Mutating a nanobody against an SMI1/KNR4 family protein

The target is an SMI1/KNR4 family protein from Eubacteriales, possibly a single domain of it.

Target sequence: MNESILEILKKMDKETPATKIMIEKVEKEWNISLPCEYKQLILFSNGIEGPIGKANYLSIWPINELIELNQEYAVDEFLPGIKYFGSDGGDMAYGFEFDHDRTTIIEIPFDSINKEEVKKYGESFFEFLIENNK

Starting nanobody: QVQLVESGGGLVQAGGSLRLSCAASGYTDSINAMGWYRQAPGKERELVAGIGRSRFDKYYADSVKGRFTISRDNAKNTVYLQMNSLKPEDTAVYYCAASEDLLFRNPYWGQGTQVTVSS

Predicted complex (target, then binder):
Amino acid sequence: MNESILEILKKMDKETPATKIMIEKVEKEWNISLPCEYKQLILFSNGIEGPIGKANYLSIWPINELIELNQEYAVDEFLPGIKYFGSDGGDMAYGFEFDHDRTTIIEIPFDSINKEEVKKYGESFFEFLIENNK
Amino acid sequence: QVQLVESGGGLVQAGGSLRLSCAASGYTDSINAMGWYRQAPGKERELVAGIGRSRFDKYYADSVKGRFTISRDNAKNTVYLQMNSLKPEDTAVYYCAASEDLLFRNPYWGQGTQVTVSS
């Protein structure tokens, strides 16, 4: 993990690293490949949360809680192809949108019932972190 | 039936801190979300902070992000609100809320505890 990402993470609450087995369980259950940069973060800290940037808040959920949290928010029912991984600590969920061999970082209100309110960040998880740190 | 017992309100000067607590009792197994609403005189009750069963599943109103911290002890069915850097506009009655729904639909309510922040 590069120095600019580590500098961002210094300011946030960190957790015990996830194991590769924990990640593989989610990838198998969802029949997907998680972004490599996201996996690097989870192997460094299994979730993070706290203030980020000038006025933002970021929560990245532990990998072992993703399946249950996505079920509790009924994500598959309302948002096929999307999986949540965290939030802005407010009304907005952050997720991955899986479309064939592409994975896009997205945000959407937690109370949305379709994809009309999806906003795309791009395909780089580290760029998503850098943007939140602004 | 769920009962919510709040504590920790009071009077503080601007810049000060308070810690609110709320313990749930009764039929608590179905409670998925706990949190705090507040209502200032002449204003609508607003969700200030909420937390699911996971401590990573949190909500904060924009006006309190970075100043307030919500936490939950699931074994005690207790939610806490640490309020730092308090401002006069934080003055309100703070109500504990608990819900089966992560979006706080049909919540159970506490009696409320007054928080007053003097300038």

The site is acidic, with exposed aromatic side chains. Target helices contribute E65, E68, L69, E72 and Y73, and strands contribute E49, P51 and Y57. Loops supply E15, W61, P62, D88 through D91, F110 and D111.

The binder meets this surface with CDR2, nearby framework residues and CDR3. Numbering is sequential along each chain, without an antibody scheme. All structures and binding changes here are computed, and none is measured.

1. F56L shrinks a CDR2 residue that rests against target E15, G47, I48, E49, W61 and P62. The mutation is predicted to weaken binding. Leucine keeps the backbone hydrogen bonds to target S59 and W61 but packs only against G47, E49 and P62, so it may fit this arrangement less well than the ring.

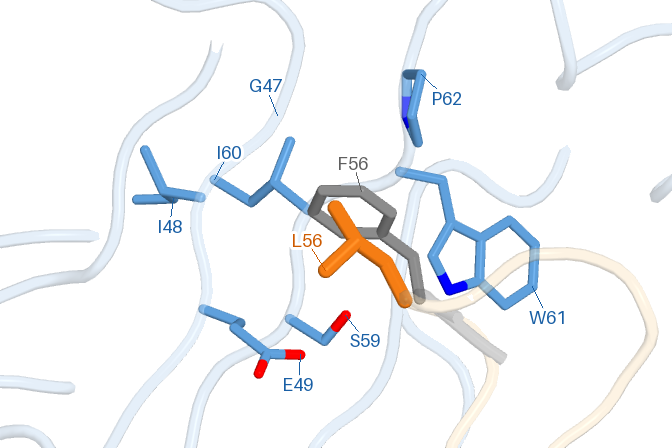
F56L, with the old side chain gray, the new one orange, and target residues including E49, W61 and P62 blue. Dashes in these pictures mark polar contacts in a single prediction; the text goes by what most predictions agree on, which may be fewer bonds.

2. F56V replaces the same broadly packed phenylalanine with a short, branched side chain. This design is predicted to bind more tightly and becomes the baseline. Valine sits against target W61, P62 and E65, and binder K65 gains packing on target G89. Several polar contacts disappear, including position 56's backbone hydrogen bonds, so the contacts do not readily explain the gain.

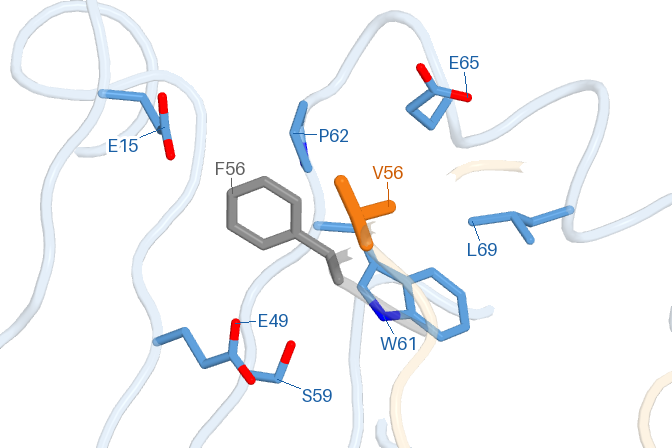
F56V beside target W61, P62 and E65.

3. This step combines N32I in CDR1, S54Y in CDR2 and L102E in CDR3. N32 grazes target E72, S54 grazes target E65 and L69, and L102 lies against target E72 and Y73. The modelled interaction gets much weaker. No reliable binding geometry emerges, and the mutations' effects cannot be separated here.

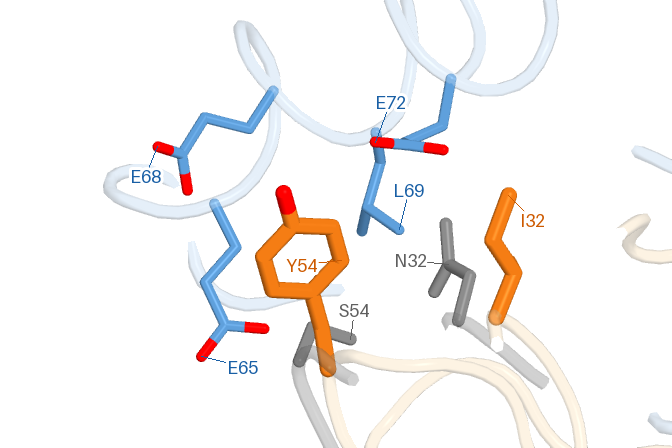
S54Y and N32I near target E65, L69 and E72.

4. L102E alone puts a charge where leucine meets target E72 and Y73. It is computed to be strongly unfavorable. The glutamate still touches Y73 but lies close to E72, making repulsion a likely cause, and one that could also contribute in step 3.

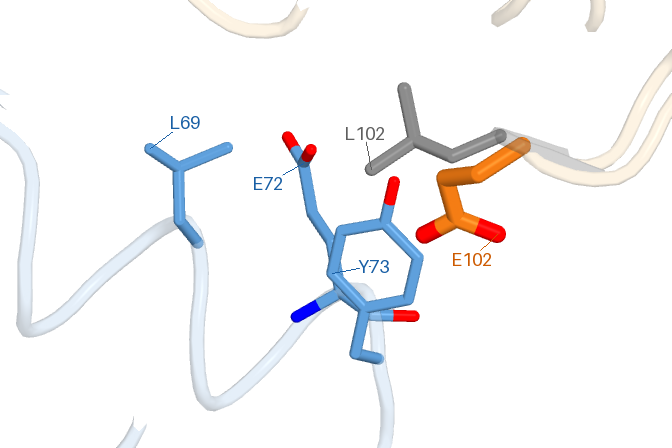
L102E with target L69, E72 and Y73.

5. S54A, D57V and Y59N all alter CDR2. S54 makes only light contact, D57 packs against target W61, L69 and Y73 and hydrogen-bonds to Y73, and Y59 covers target G90. Together they are expected to hurt considerably. V57 retains only the L69 contact, while N59 adds hydrogen bonds to target D91 and the G90 backbone. These apparently cannot make up for what is removed.

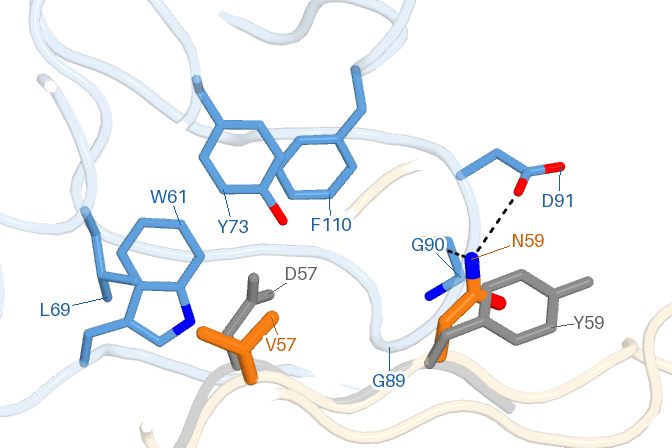
D57V and Y59N among target L69, Y73, G90 and D91.

6. N32R and S54N change two lightly engaged binder residues, while R53T replaces a CDR2 arginine salt-bridged to target E72. Binding is predicted to weaken. R32 and N54 remain peripheral, and T53 has no lasting contact. Losing the salt bridge is a plausible cause, though this step does not isolate it.

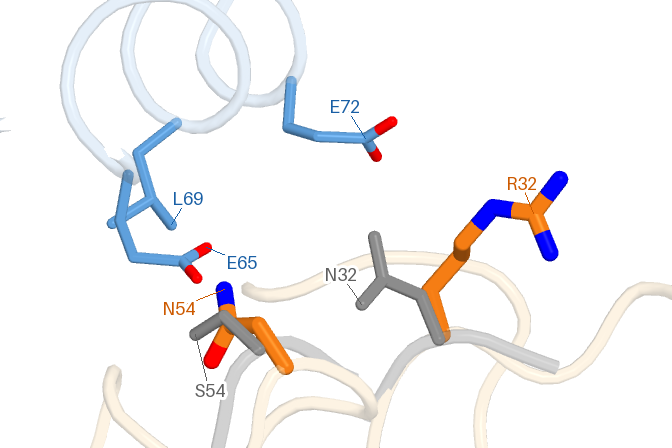
S54N and N32R near target E65, L69 and E72.

7. D57A, L102P and L103G replace two binder residues touching target Y73, plus the CDR3 leucine lying on target F110 and D111. The design is predicted to bind far more weakly and cannot be placed with confidence. Lost side-chain packing may be responsible, and proline and glycine could also reshape CDR3.

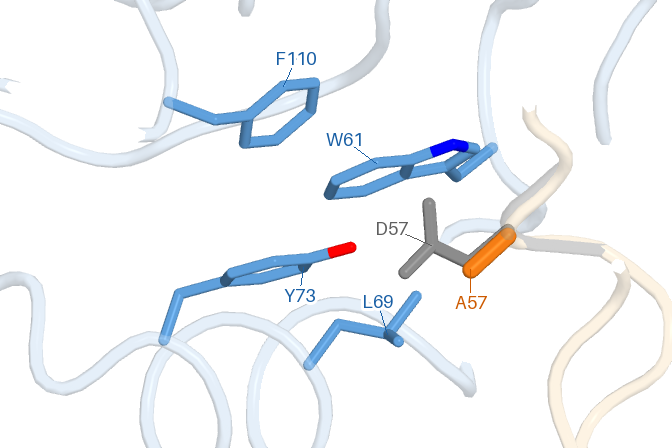
D57A with target W61, L69, Y73 and F110.

8. L102F puts an aromatic ring in place of the leucine against target E72 and Y73. The modelled interaction weakens sharply, leaving no dependable structure to inspect. Since glutamate also fares badly, the position may need leucine's shape as well as its hydrophobicity.

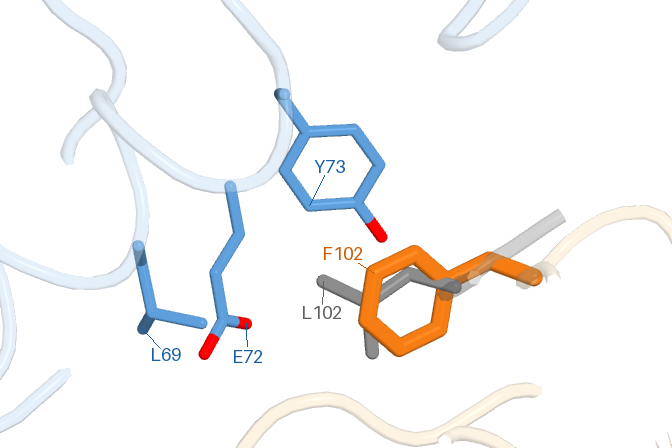
L102F beside target L69, E72 and Y73.

9. V56L, D57W and Y59R change the binder's contacts with target P62, Y73 and G90, respectively, among others. The combination is computed to be highly unfavorable. Its placement is uncertain, so crowding by the bulky tryptophan is only one possible explanation.

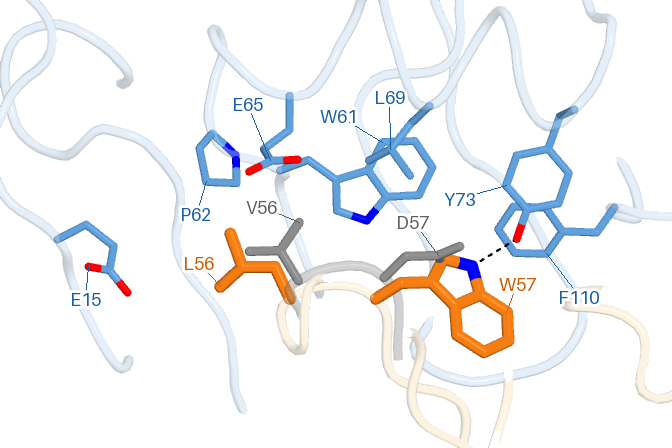
V56L and D57W among target W61, P62, L69 and Y73.

10. D57Y, K58R and Y59S rewrite consecutive CDR2 residues, which respectively hydrogen-bond to target Y73, form a salt bridge with E49 and cover G90. Predicted binding falls steeply, and no convincing complex results. Arginine preserves the charge, so the flanking mutations look more disruptive, but that remains a guess.

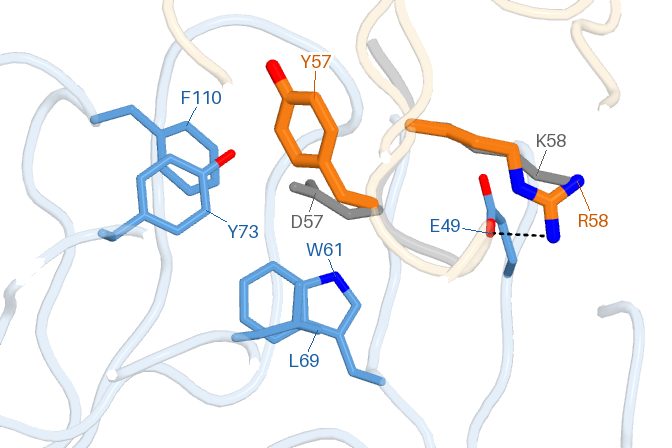
D57Y and K58R near target E49, L69 and Y73.

11. Y59L alone exchanges the ring over target G90 for an aliphatic side chain. It is expected to hurt binding greatly. Leucine still touches G90, while binder K58 loses its packing against target E49. These modest changes explain little, though a flat ring may cover glycine's exposed backbone better.

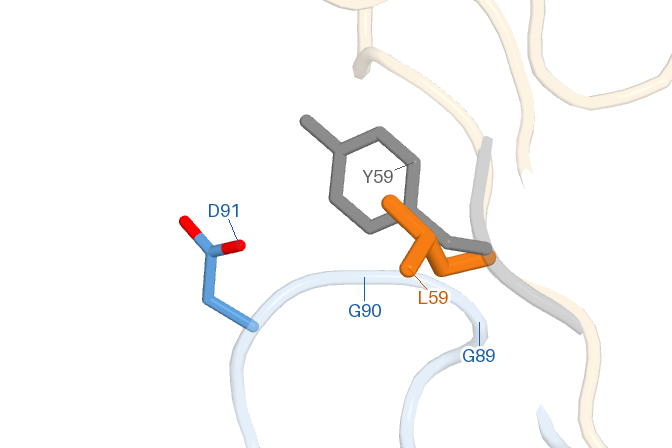
Y59L beside target G89, G90 and D91.

12. S54N, V56Y and L103F enlarge three binder residues. S54 brushes target E65 and L69, V56 meets target W61, P62 and E65, and L103 lies on target F110 and D111. The set is predicted to strengthen binding and becomes the baseline. N54 hydrogen-bonds to target E65 and E68 and packs against E68 and L69. Y56 rests on target P62 and E65, with a backbone hydrogen bond to W61, and F103 additionally reaches target Y73. Fuller coverage of the helical surface may account for the gain, but no single mutation can be credited.

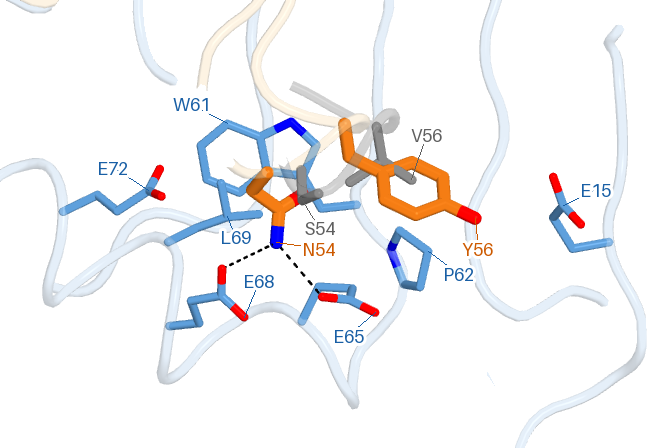
V56Y and S54N with target W61, P62, E65 and E68.

13. R53E, K58F and Y59L replace an arginine skimming target E72, the lysine paired with target E49 and the tyrosine over target G90. The modelled interaction becomes far weaker. F58 packs against target E49 and Y57 without a salt bridge, E53 makes no stable contact, and L59 stays on G90. Binder N54, D57 and Y60 also lose some packing. A more negative loop probably suits this acidic site poorly, and Y59L is already costly alone in step 11.

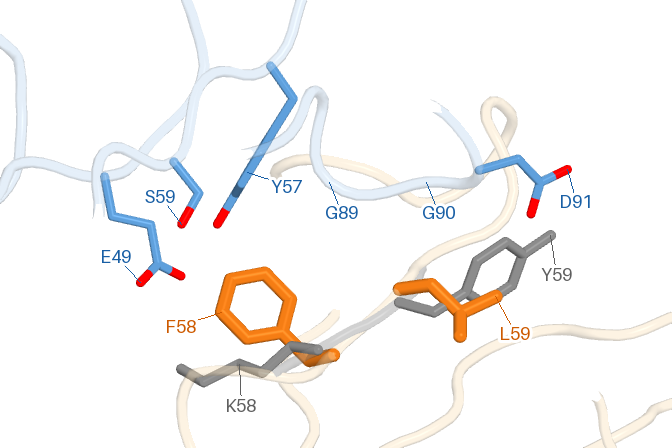
K58F and Y59L near target E49, Y57 and G90.

14. F103Q substitutes a polar amide for the ring touching target Y73, F110 and D111. This variant is predicted to bind more weakly. Glutamine finds no steady partner, and binder N54 loses packing against target E68. The aromatic patch seems to prefer a hydrophobic side chain.

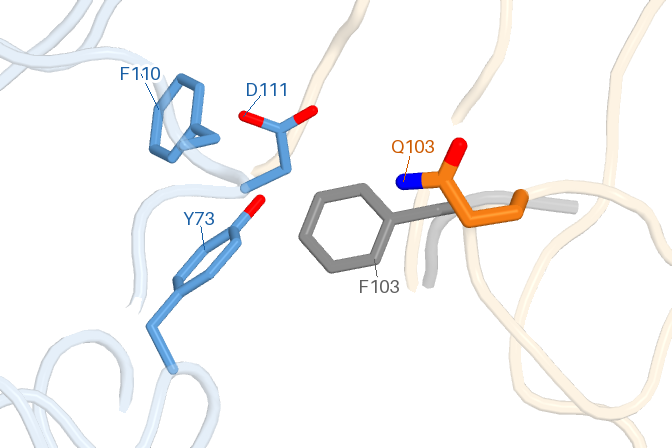
F103Q with target Y73, F110 and D111.

15. D57S replaces an aspartate that touches target L69, hydrogen-bonds to Y73 and lies near the like-charged E72. Predicted binding is essentially unchanged, and the baseline keeps D57. Serine preserves the hydrogen bond and packing with Y73. Binder Y56 gains packing on target W61, while F103 loses it on Y73. Relief from repulsion may offset the smaller side chain's lost contact with L69.

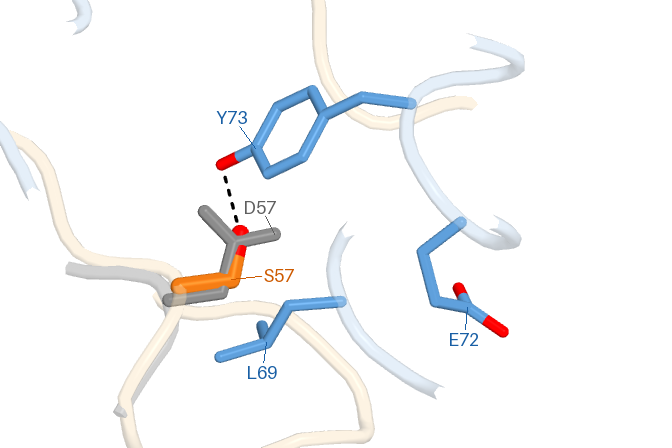
D57S beside target L69, E72 and Y73.

16. N54Q adds a methylene to the side chain that hydrogen-bonds to target E65 and E68. The mutation is computed to be very unfavorable. Glutamine keeps the bond to E68 but loses both its packing there and the bond to E65. Although binder R55 and Y56 gain contacts with target E15, the longer amide probably matches the glutamate pair less well.

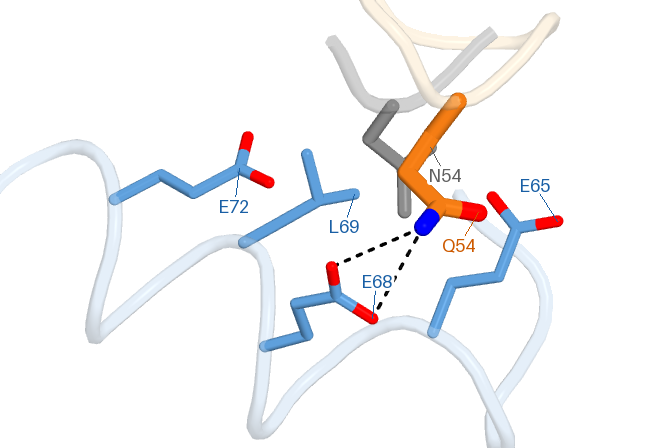
N54Q among target E65, E68 and L69.

17. F103Y adds a hydroxyl to the ring against target Y73, F110 and D111. It is expected to hurt binding. Tyrosine hydrogen-bonds to the F110 backbone and still touches D111, but no longer packs against either aromatic residue. Binder N54 also loses packing on target E68. Satisfying the hydroxyl may pull the ring off its hydrophobic seat.

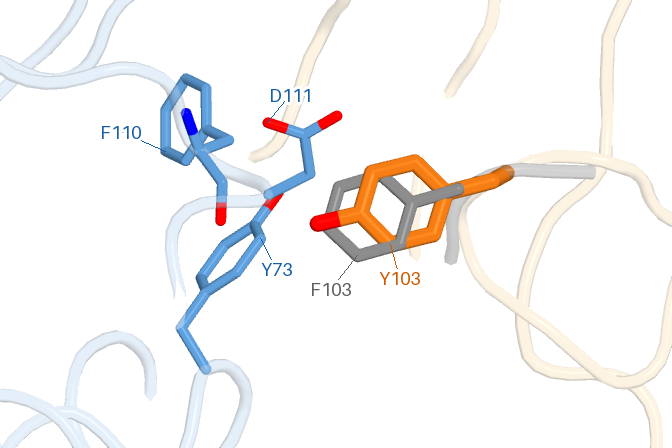
F103Y with target Y73, F110 and D111.

The best design comes from step 12 and is predicted to bind far more tightly than the starting nanobody, with a confidently modelled interface. It carries S54N, F56Y (by way of valine) and L103F.

Final sequence: QVQLVESGGGLVQAGGSLRLSCAASGYTDSINAMGWYRQAPGKERELVAGIGRNRYDKYYADSVKGRFTISRDNAKNTVYLQMNSLKPEDTAVYYCAASEDLFFRNPYWGQGTQVTVSS

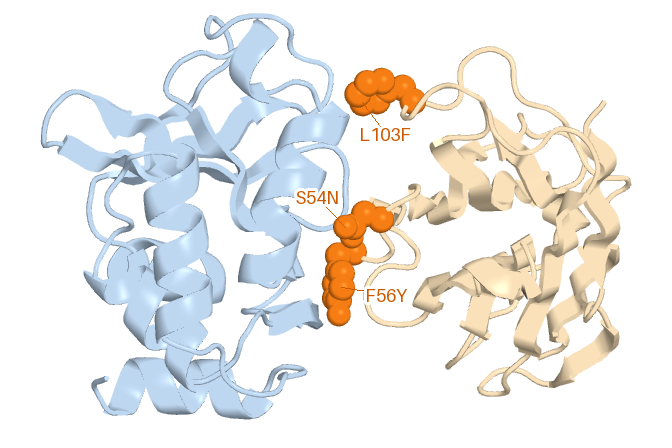
The final complex, with the target pale blue, the binder pale orange and the side chains that differ from the start as orange spheres.

The predictions favor a binder that combines well-placed polar groups with hydrophobic packing. In CDR2, that means asparagine at 54 against target E65 and E68, a small hydrogen-bonding residue at 57 for target Y73, lysine at 58 opposite target E49, and tyrosine at 59 over target G90. Position 56 follows no simple size rule: valine helps alone, leucine hurts, and tyrosine is tested only in combination. Framework Y60 and K65 contact target Y57 and the D88–G89 backbone, although neither is varied.

In CDR3, the predictions favor leucine at 102 against target Y73, and phenylalanine at 103 across target Y73, F110 and D111. They argue against glutamate or phenylalanine at binder position 102, added polarity at 103, a longer amide at 54 and loss of the ring at 59. Combinations that remove the positive charge at 53 or 58 are also predicted to weaken binding to this acidic surface.